# Reading a minibinder's interface with a DNA repair protein

The starting design is a helical minibinder of 88 residues that rests its first two helices against a bacterial methylated-DNA--protein-cysteine methyltransferase, with helix 5 reaching the edge of the site.

Target sequence: MENIGAIFETQFGWMGFVGGLEGIQRICLPLPEKEQASELIRCHCQTLQDSRVLFKNEIAQIEEYFAGERKEFRVRLDFSSATPFQRRVYETLMTIPFGEVRSYGWMARKIGNEKALRAVGHANGKNKWPLIVPCHRIVGSNGSLTGFSAAGGIDLKARLLRHEGVSIIDGRVQGLKGSRGQGKA

Starting design: SEKEIQRVLVEYAKKIEERAPNEEKANMQLRMALIIARMAPRLGLGAEFVKKLFEKVPPEEMEKLADEYENLDREEKEKVAVEIIKEV

Backbone model:
């Protein structure tokens, strides 16, 4: 069995992903050491064949994002492992612009189910394509950064938001005003 | 099988990387090759077909295709890939 993908270094650390013919199937957010990224990717597939040449466009876009040169991604994601509800959440997340944040409540309203706040948070936490599907752009209604379960934790979420120009003081996003209250510094 | 097509694609990708004049040119060729490999099973064609296609379209010919269709979006490139497949 062979899975294709990449392990590569960014300005935020080492990343990896698993890919296929239909697109990226899982992304590992930046970690300090190459071996950490390798182990996380290995936990999700039997064998990773490093195929960076097949995904140079995707890697370049991610590198450009961390270098401050890109705000939007144009890459193919394989959502086949997502439920219909999860897919609606992820597609809605992808509408949140670089440098802007939204609340979990906003997300629940946007997908037409205001009562699904917990389900939205759960789906956001199960996001296999972090960064590209910008789960870090969702915060608590008071600006809290809770609910980010990626390996970098709340510290990585804060770094990503600050990279995008979002002001964070005492662990809270400043200036959150619903769908039009962006967190510009 | 998809995994066997991926193996064929990886082998072809090594040939592209060995011959390409620079990284940008290699990437363009590999994107086109990946799209062809993606579309083949949708037409009921397997790894043996993809392997034969890549033998008939060596890296230097793939470079011409990638250059010719560089400015097409992904959906348009998929249509071109289907036409290339049908030509074989």
């Amino acid at each position: 069995m062979e899975n294709i993908g990449a392990i590569f270094e960014t300005q935020f650390g080492w990343m990896g992903f698993v890919g296929g013919l239909e697109g990226i199937q899982r992304i590992c957010l930046p970690l300090p050491e190459k071996e950490q990224a390798s182990e996380l990717i290995r936990c999700h597939c039997q064998t990773l064949q490093d195929s960076r040449v097949l995904f140079k466009n995707e890697i370049a876009q991610i590198e450009e994002y961390f270098a401050g040169e890109r705000k939007e991604f144009r890459v193919r994601l394989d959502f086949s492992s997502a439920t219909p509800f999860q897919r609606r959440v992820y597609e809605t997340l992808m509408t949140i612009p670089f440098g802007e944040v939204r609340s979990y409540g906003w997300m629940a309203r946007k997908i037409g189910n205001e009562k699904a706040l917990r389900a939205v948070g759960h789906a956001n936490g199960k996001n296999k394509w972090p960064l590209i599907v910008p789960c870090h752009r969702i915060v608590g209604s008071n600006g809290s950064l809770t609910g980010f379960s990626a390996a970098g934790g709340i510290d990585l979420k804060a770094r990503l938001l600050r990279h995008e120009g979002v002001s964070i003081i005492d662990g809270r996003v400043q200036g959150l005003k619903g769908s039009r209250g962006q967190g510009k510094a | 099988s998809e995994k066997e097509i991926q193996r064929v694609l990886v082998e072809y990708a090594k040939k592209i990387e060995e011959r390409a004049p620079n990284e940008e040119k290699a990437n363009m060729q590999l994107r086109m090759a990946l799209i062809i490999a993606r579309m083949a099973p949708r037409l009921g064609l397997g790894a043996e077909f993809v392997k034969k296609l890549f033998e008939k379209v060596p890296p230097e010919e793939m470079e011409k295709l990638a250059d010719e269709y560089e400015n097409l979006d992904r959906e348009e490139k998929e249509k071109v890939a289907v036409e290339i497949i049908k030509e074989v």

Binder helices 1 and 2 cover two hydrophobic patches on the target, one at the loop residue L21 and one at the helical pair V53 and L54. Around them, the target's E2, E22, K56 and R76 form salt bridges with the binder. All structures and binding outcomes here come from computation, not measurement. Each mutant is made from the best design so far, the incumbent, and compared with it.

## The inner face of helix 1

The first mutant is V10S. Binder V10 only grazes the target's I4, Q49, S51 and L54. Following the mutation, predicted binding is reduced, and the starting design stays. The mutant has no reliably modelled pose, but one plausible reading is that a small polar serine is a poorer neighbour than valine for the target's I4 and L54.

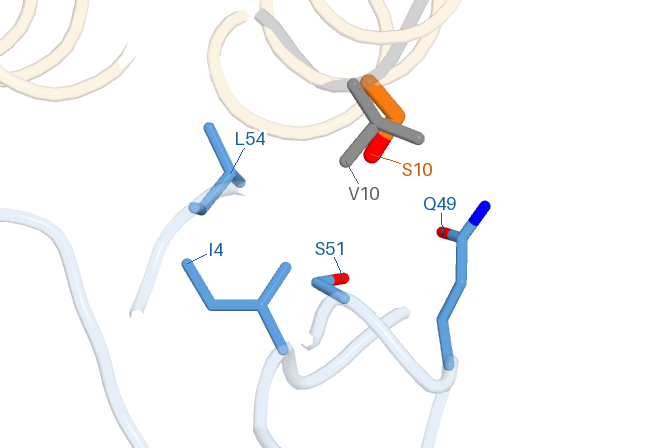
V10S laid onto the incumbent's pose, with the old side chain in gray, the new one in orange, and target I4, Q49, S51 and L54 in blue. Each close-up shows one of several predicted models, with close polar atoms joined by dashes; some don't hold up in repeat predictions, and the text doesn't count them.

Next, V10Y is paired with E17R. Besides replacing the same valine, this removes a glutamate that lies against target V53 and forms a salt bridge with target K56. The pair is predicted to weaken binding and is dropped. Again the pose is uncertain. Tyrosine may be too bulky, or arginine may sit badly near the lysine, but the two effects cannot be separated.

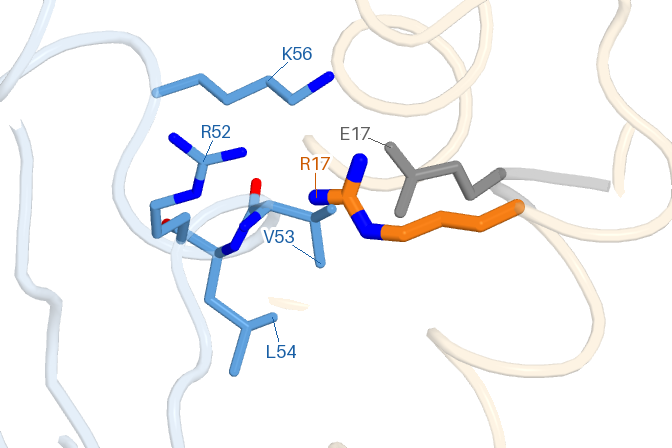
E17R laid onto the incumbent's pose, beside target R52, V53, L54 and K56.

## Where helix 2 meets the target's helix

L30A shortens a binder leucine that rests on target V53. Here's the takeaway: predicted binding improves greatly, and this mutant becomes the incumbent.

The alanine touches both V53 and L54 on the target. A smaller residue reaching more of the patch suggests that leucine was holding the surfaces apart, and that a methyl group lets them settle together. The gain comes despite the loss of two salt bridges, from binder R7 to target E2 and from binder E17 to target K56.

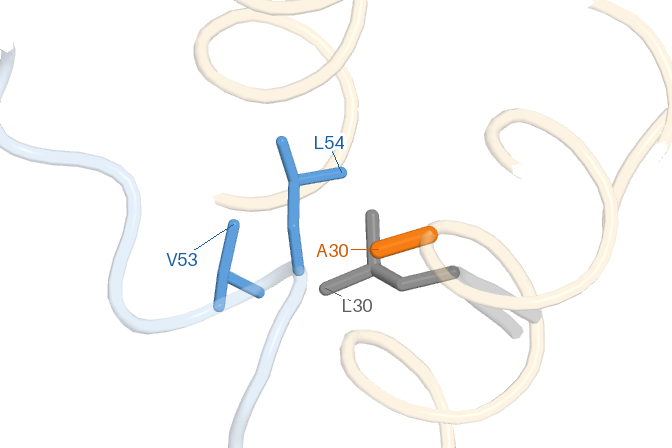
L30A with target V53 and L54.

## Around the target's L21 and R76

R74E reverses a charge on helix 5, where binder R74 sits close to the equally positive target R76. Of the two, incumbent and mutant, the better predicted binder is the mutant, so R74E is carried forward. The glutamate makes no consistent target contact at this stage. The likely benefit is relief from repulsion, which needs no new bond.

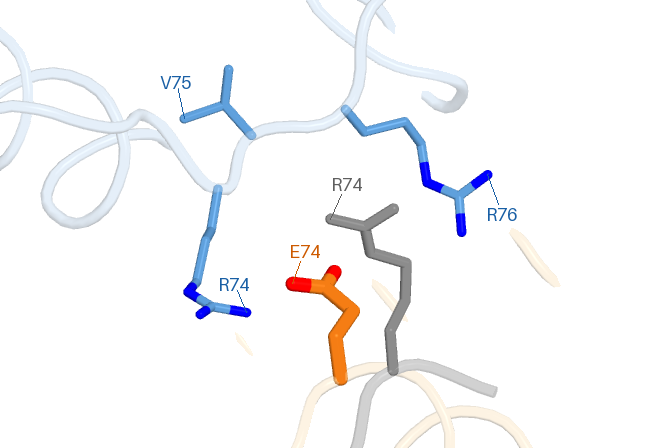
Binder mutation R74E near the target's own R74, V75 and R76.

R38E makes the same reversal on helix 2. Binder R38 also puts a positive charge near target R76, while lying against that residue and target L21 and hydrogen bonding to the L21 backbone. For predicted binding, R38E is very harmful, and the incumbent stays. No dependable pose emerges. A charged glutamate side chain cannot donate a hydrogen bond and has less reach than arginine, losses that probably outweigh the friendlier charge.

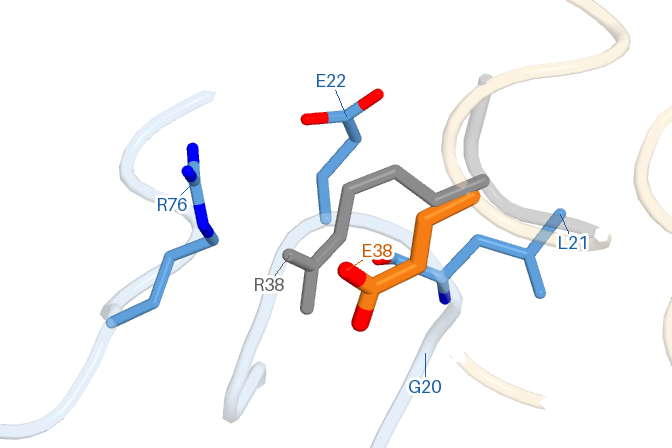
R38E laid onto the incumbent's pose, among target G20, L21, E22 and R76.

R38Q replaces that arginine with a neutral residue that can still donate hydrogen bonds. Following this mutation, computed binding is sharply reduced, so arginine remains. Glutamine keeps both the backbone bond and the contact with target L21, but no longer touches target R76. Binder L34 also loses its contact with L21, while binder R31 picks up target N57. The hydrogen bond alone appears to be insufficient.

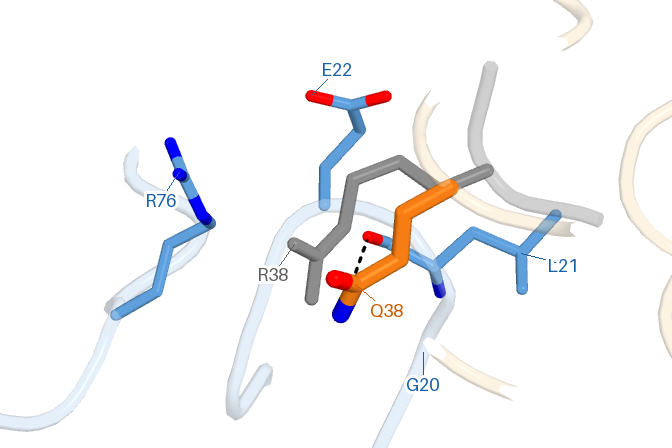
R38Q with target G20, L21, E22 and R76.

R38H puts a compact ring where the arginine spans target L21 and R76. It is predicted to weaken binding severely and is set aside, with no trustworthy pose to inspect. Taken together, these substitutions suggest that the site needs arginine's length as well as its hydrogen bonding tip.

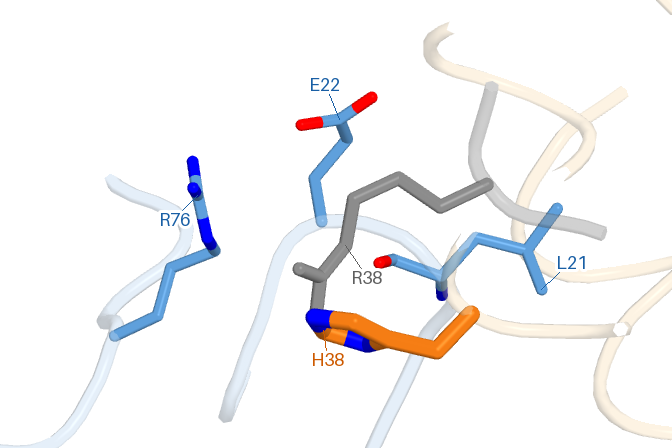
R38H laid onto the incumbent's pose, beside target L21, E22 and R76.

## The binder's tail

V88I adds a carbon to the binder's last residue, which lies in a loop and has no regular contact with the target. The takeaway is that predicted binding holds steady, and valine stays. Isoleucine does not engage the target either, which probably explains the tie.

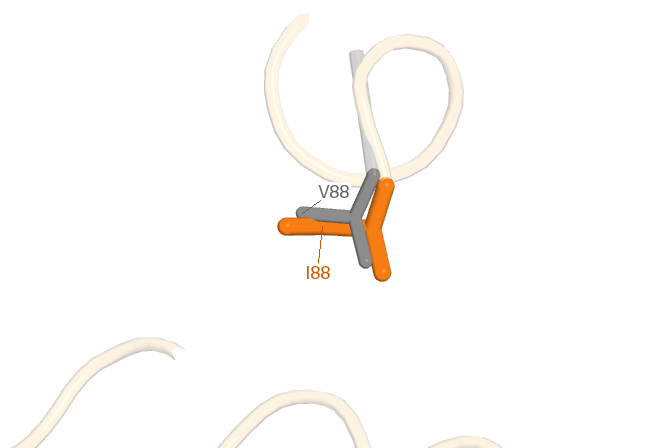
V88I, with no target residue near enough to be drawn.

## Along the rim of the interface

N27A and P41N arrive together on helix 2. Binder N27 leans on target K56, while P41 has no lasting target contact. Between the incumbent and this double mutant, the prediction favors the mutant, and both mutations are kept.

A27 still touches target K56, and N41 joins the residues around target L21. Alanine suits a helix better than asparagine does, and replacing proline restores a backbone hydrogen bond donor. A steadier helix or the added contact could therefore be responsible, but neither mutation can claim the credit alone.

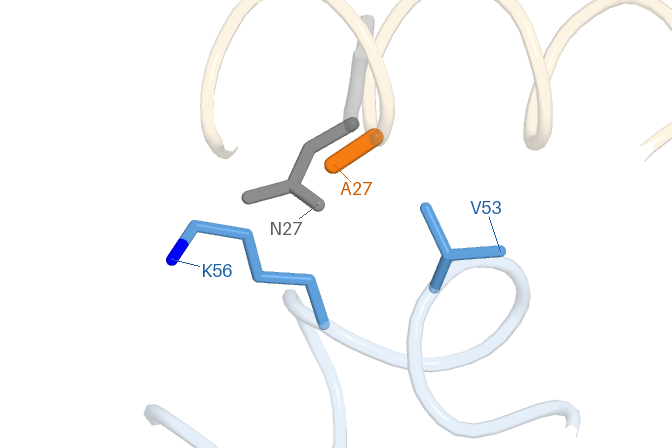
N27A with target V53 and K56.

E23K reverses the charge of a binder glutamate that by now only brushes target K56. For modelled binding, the change is inconsequential, and it is not adopted. Lysine makes the same glancing contact, presumably too loose for the like charges to matter much.

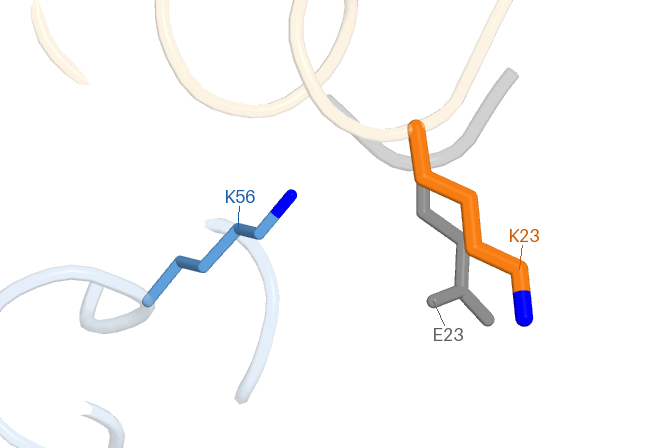
E23K beside target K56.

E23Q makes the same lightly touching residue neutral. Following this mutation, predicted binding is essentially unaltered, and E23 stays. Glutamine also just skims target K56. With negative, positive and neutral residues performing alike, binder position 23 seems indifferent to charge.

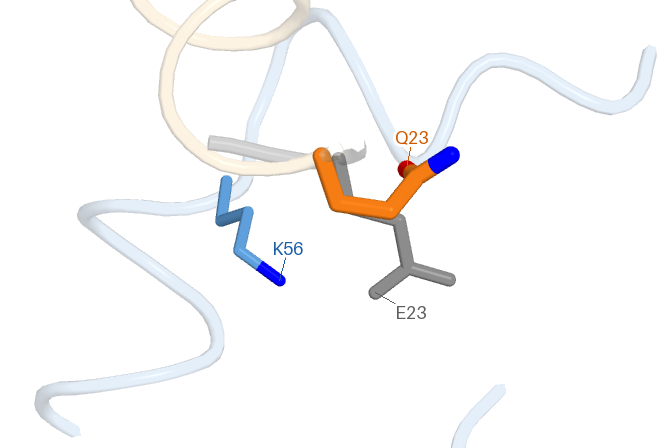
E23Q beside target K56.

R7K swaps one positive residue for another on helix 1, where binder R7 has lost its original bridge to target E2 and has no stable partner. The mutation is predicted to leave binding about the same, so the incumbent stands. Lysine finds no partner either, as might be expected if this position now mostly faces solvent.

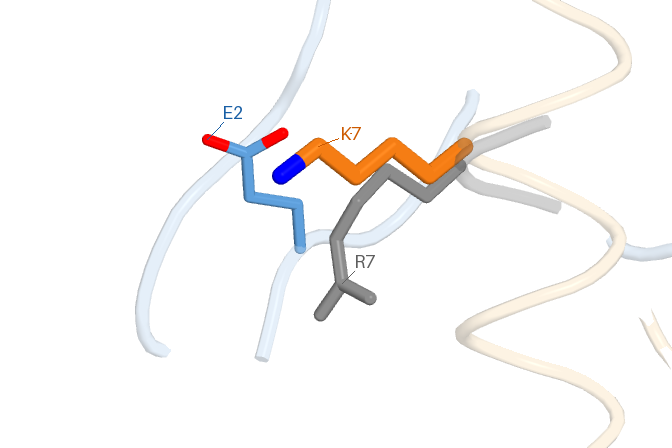
R7K with target E2.

N41Q lengthens the binder amide that rests against target L21. The takeaway here is that computed binding holds level, and N41 is retained. Glutamine keeps the contact, and binder E2 gains a hydrogen bond to the backbone of target L21. The contacts do not explain why that extra bond brings no clear benefit.

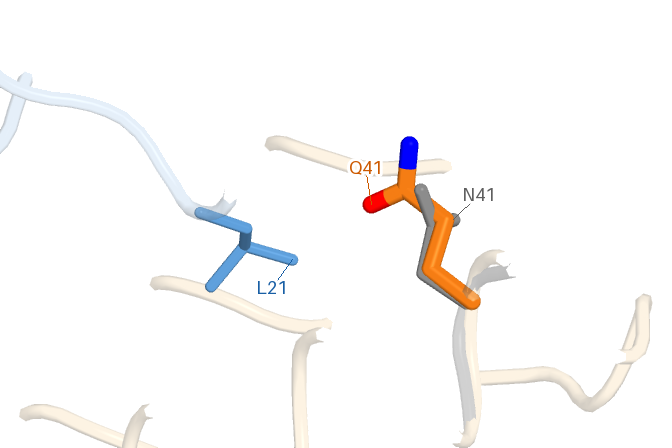
N41Q with target L21.

A27S adds a hydroxyl to the binder alanine lying against target K56. Of the incumbent and the mutant, neither is the clearly better predicted binder, so alanine stays. Serine touches the same lysine, which suggests that either small side chain fits here.

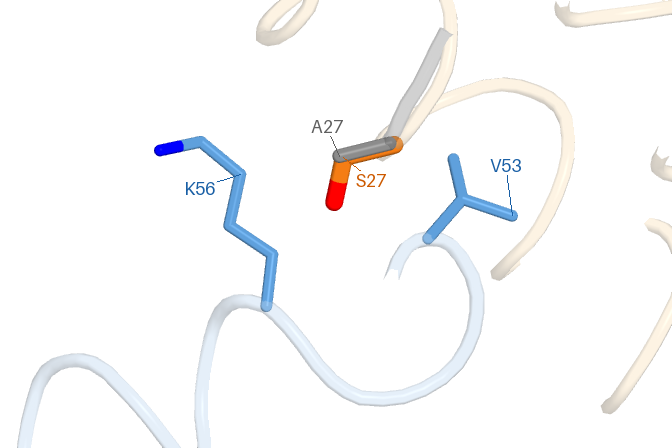
A27S with target V53 and K56.

## Charged side chains beside the hydrophobic patches

R31N and R42Y replace two arginines on helix 2. In the incumbent, binder R31 hydrogen bonds to the backbone of target L54 and forms a salt bridge with target E58. Binder R42 bridges to target E22 while sitting near the positive target R76. For predicted binding, the pair is harmful, and both arginines stay.

N31 has no persistent hold on the target. Y42 lies against target E22 and hydrogen bonds to both E22 and R76, and binder Q6 gains a bond to the backbone of target L21. These new bonds apparently fail to make up for the lost salt bridges and the bond to L54, though the cost cannot be assigned to either mutation.

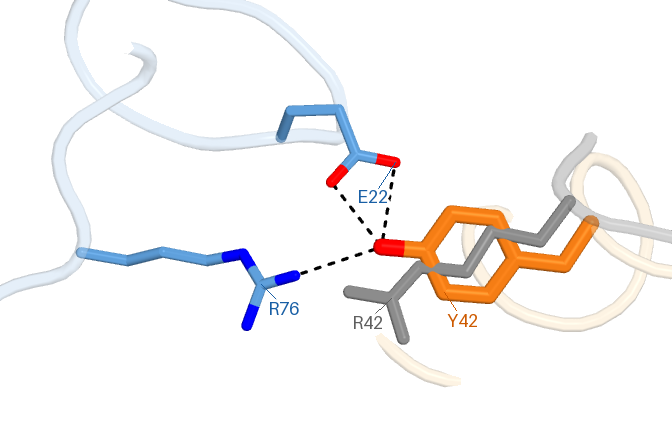
R42Y with target E22 and R76.

E17K reverses the charge of the binder glutamate that rests on target V53. Following the mutation, expected binding is much the same, and E17 remains. Lysine still lies on V53, while binder K14 gains a contact with target D50 and binder V10 loses one with target Q49. In this background, the carbon stem at position 17 may matter more than the charge. That does not settle the role of E17R, which was tested while the bridge to target K56 was intact.

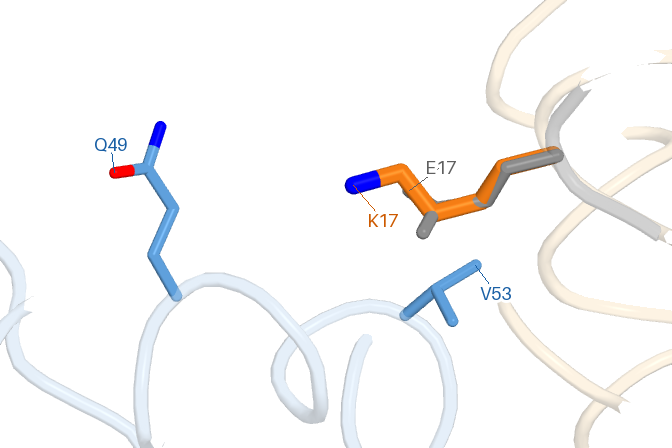
E17K with target Q49 and V53.

## The whole interface

The best design overall carries N27A, L30A, P41N and R74E, and is predicted to bind far better than the start. Its interface is modelled with confidence, and in it binder E74 joins E78 in forming salt bridges with target R76.

Final design: SEKEIQRVLVEYAKKIEERAPNEEKAAMQARMALIIARMANRLGLGAEFVKKLFEKVPPEEMEKLADEYENLDEEEKEKVAVEIIKEV

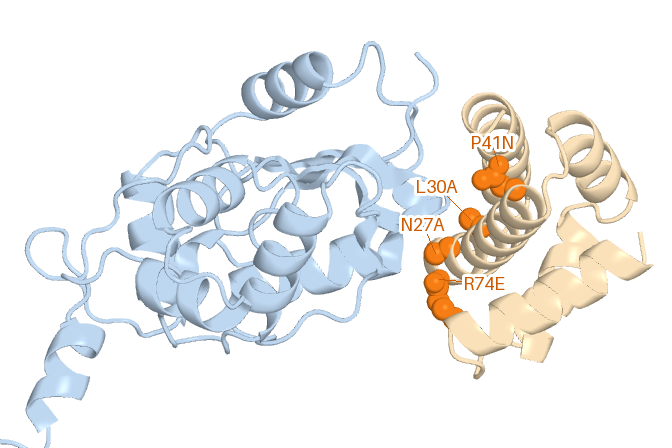
The final complex, with the target in pale blue, the binder in pale orange and the side chains that differ from the start as orange spheres.

The predictions favor a binder that fits closely over both hydrophobic patches. Target L21 is surrounded by binder E2, I5, Q6, L34, R38 and N41, while target V53 and L54 are covered by binder L9, A13, E17 and A30. Position 30 does much better with alanine than with leucine. Alanine at 27 together with asparagine at 41 is also favored, and serine at 27 or glutamine at 41 does about as well.

Charge is best judged one position at a time. Near target R76, the predictions prefer glutamate to arginine at binder position 74, yet strongly prefer arginine at 38 to glutamate, glutamine or histidine. They also favor keeping binder R31 and R42, opposite target E58 and E22, over the asparagine and tyrosine pair. Binder positions 7, 23 and 88 tolerate the changes tried, and 17 accepts lysine. The choices to avoid, by these predictions, are serine at 10, V10Y combined with E17R, leucine's bulk at 30, and giving up the long, well-seated arginine at 38 just because a like charge is nearby.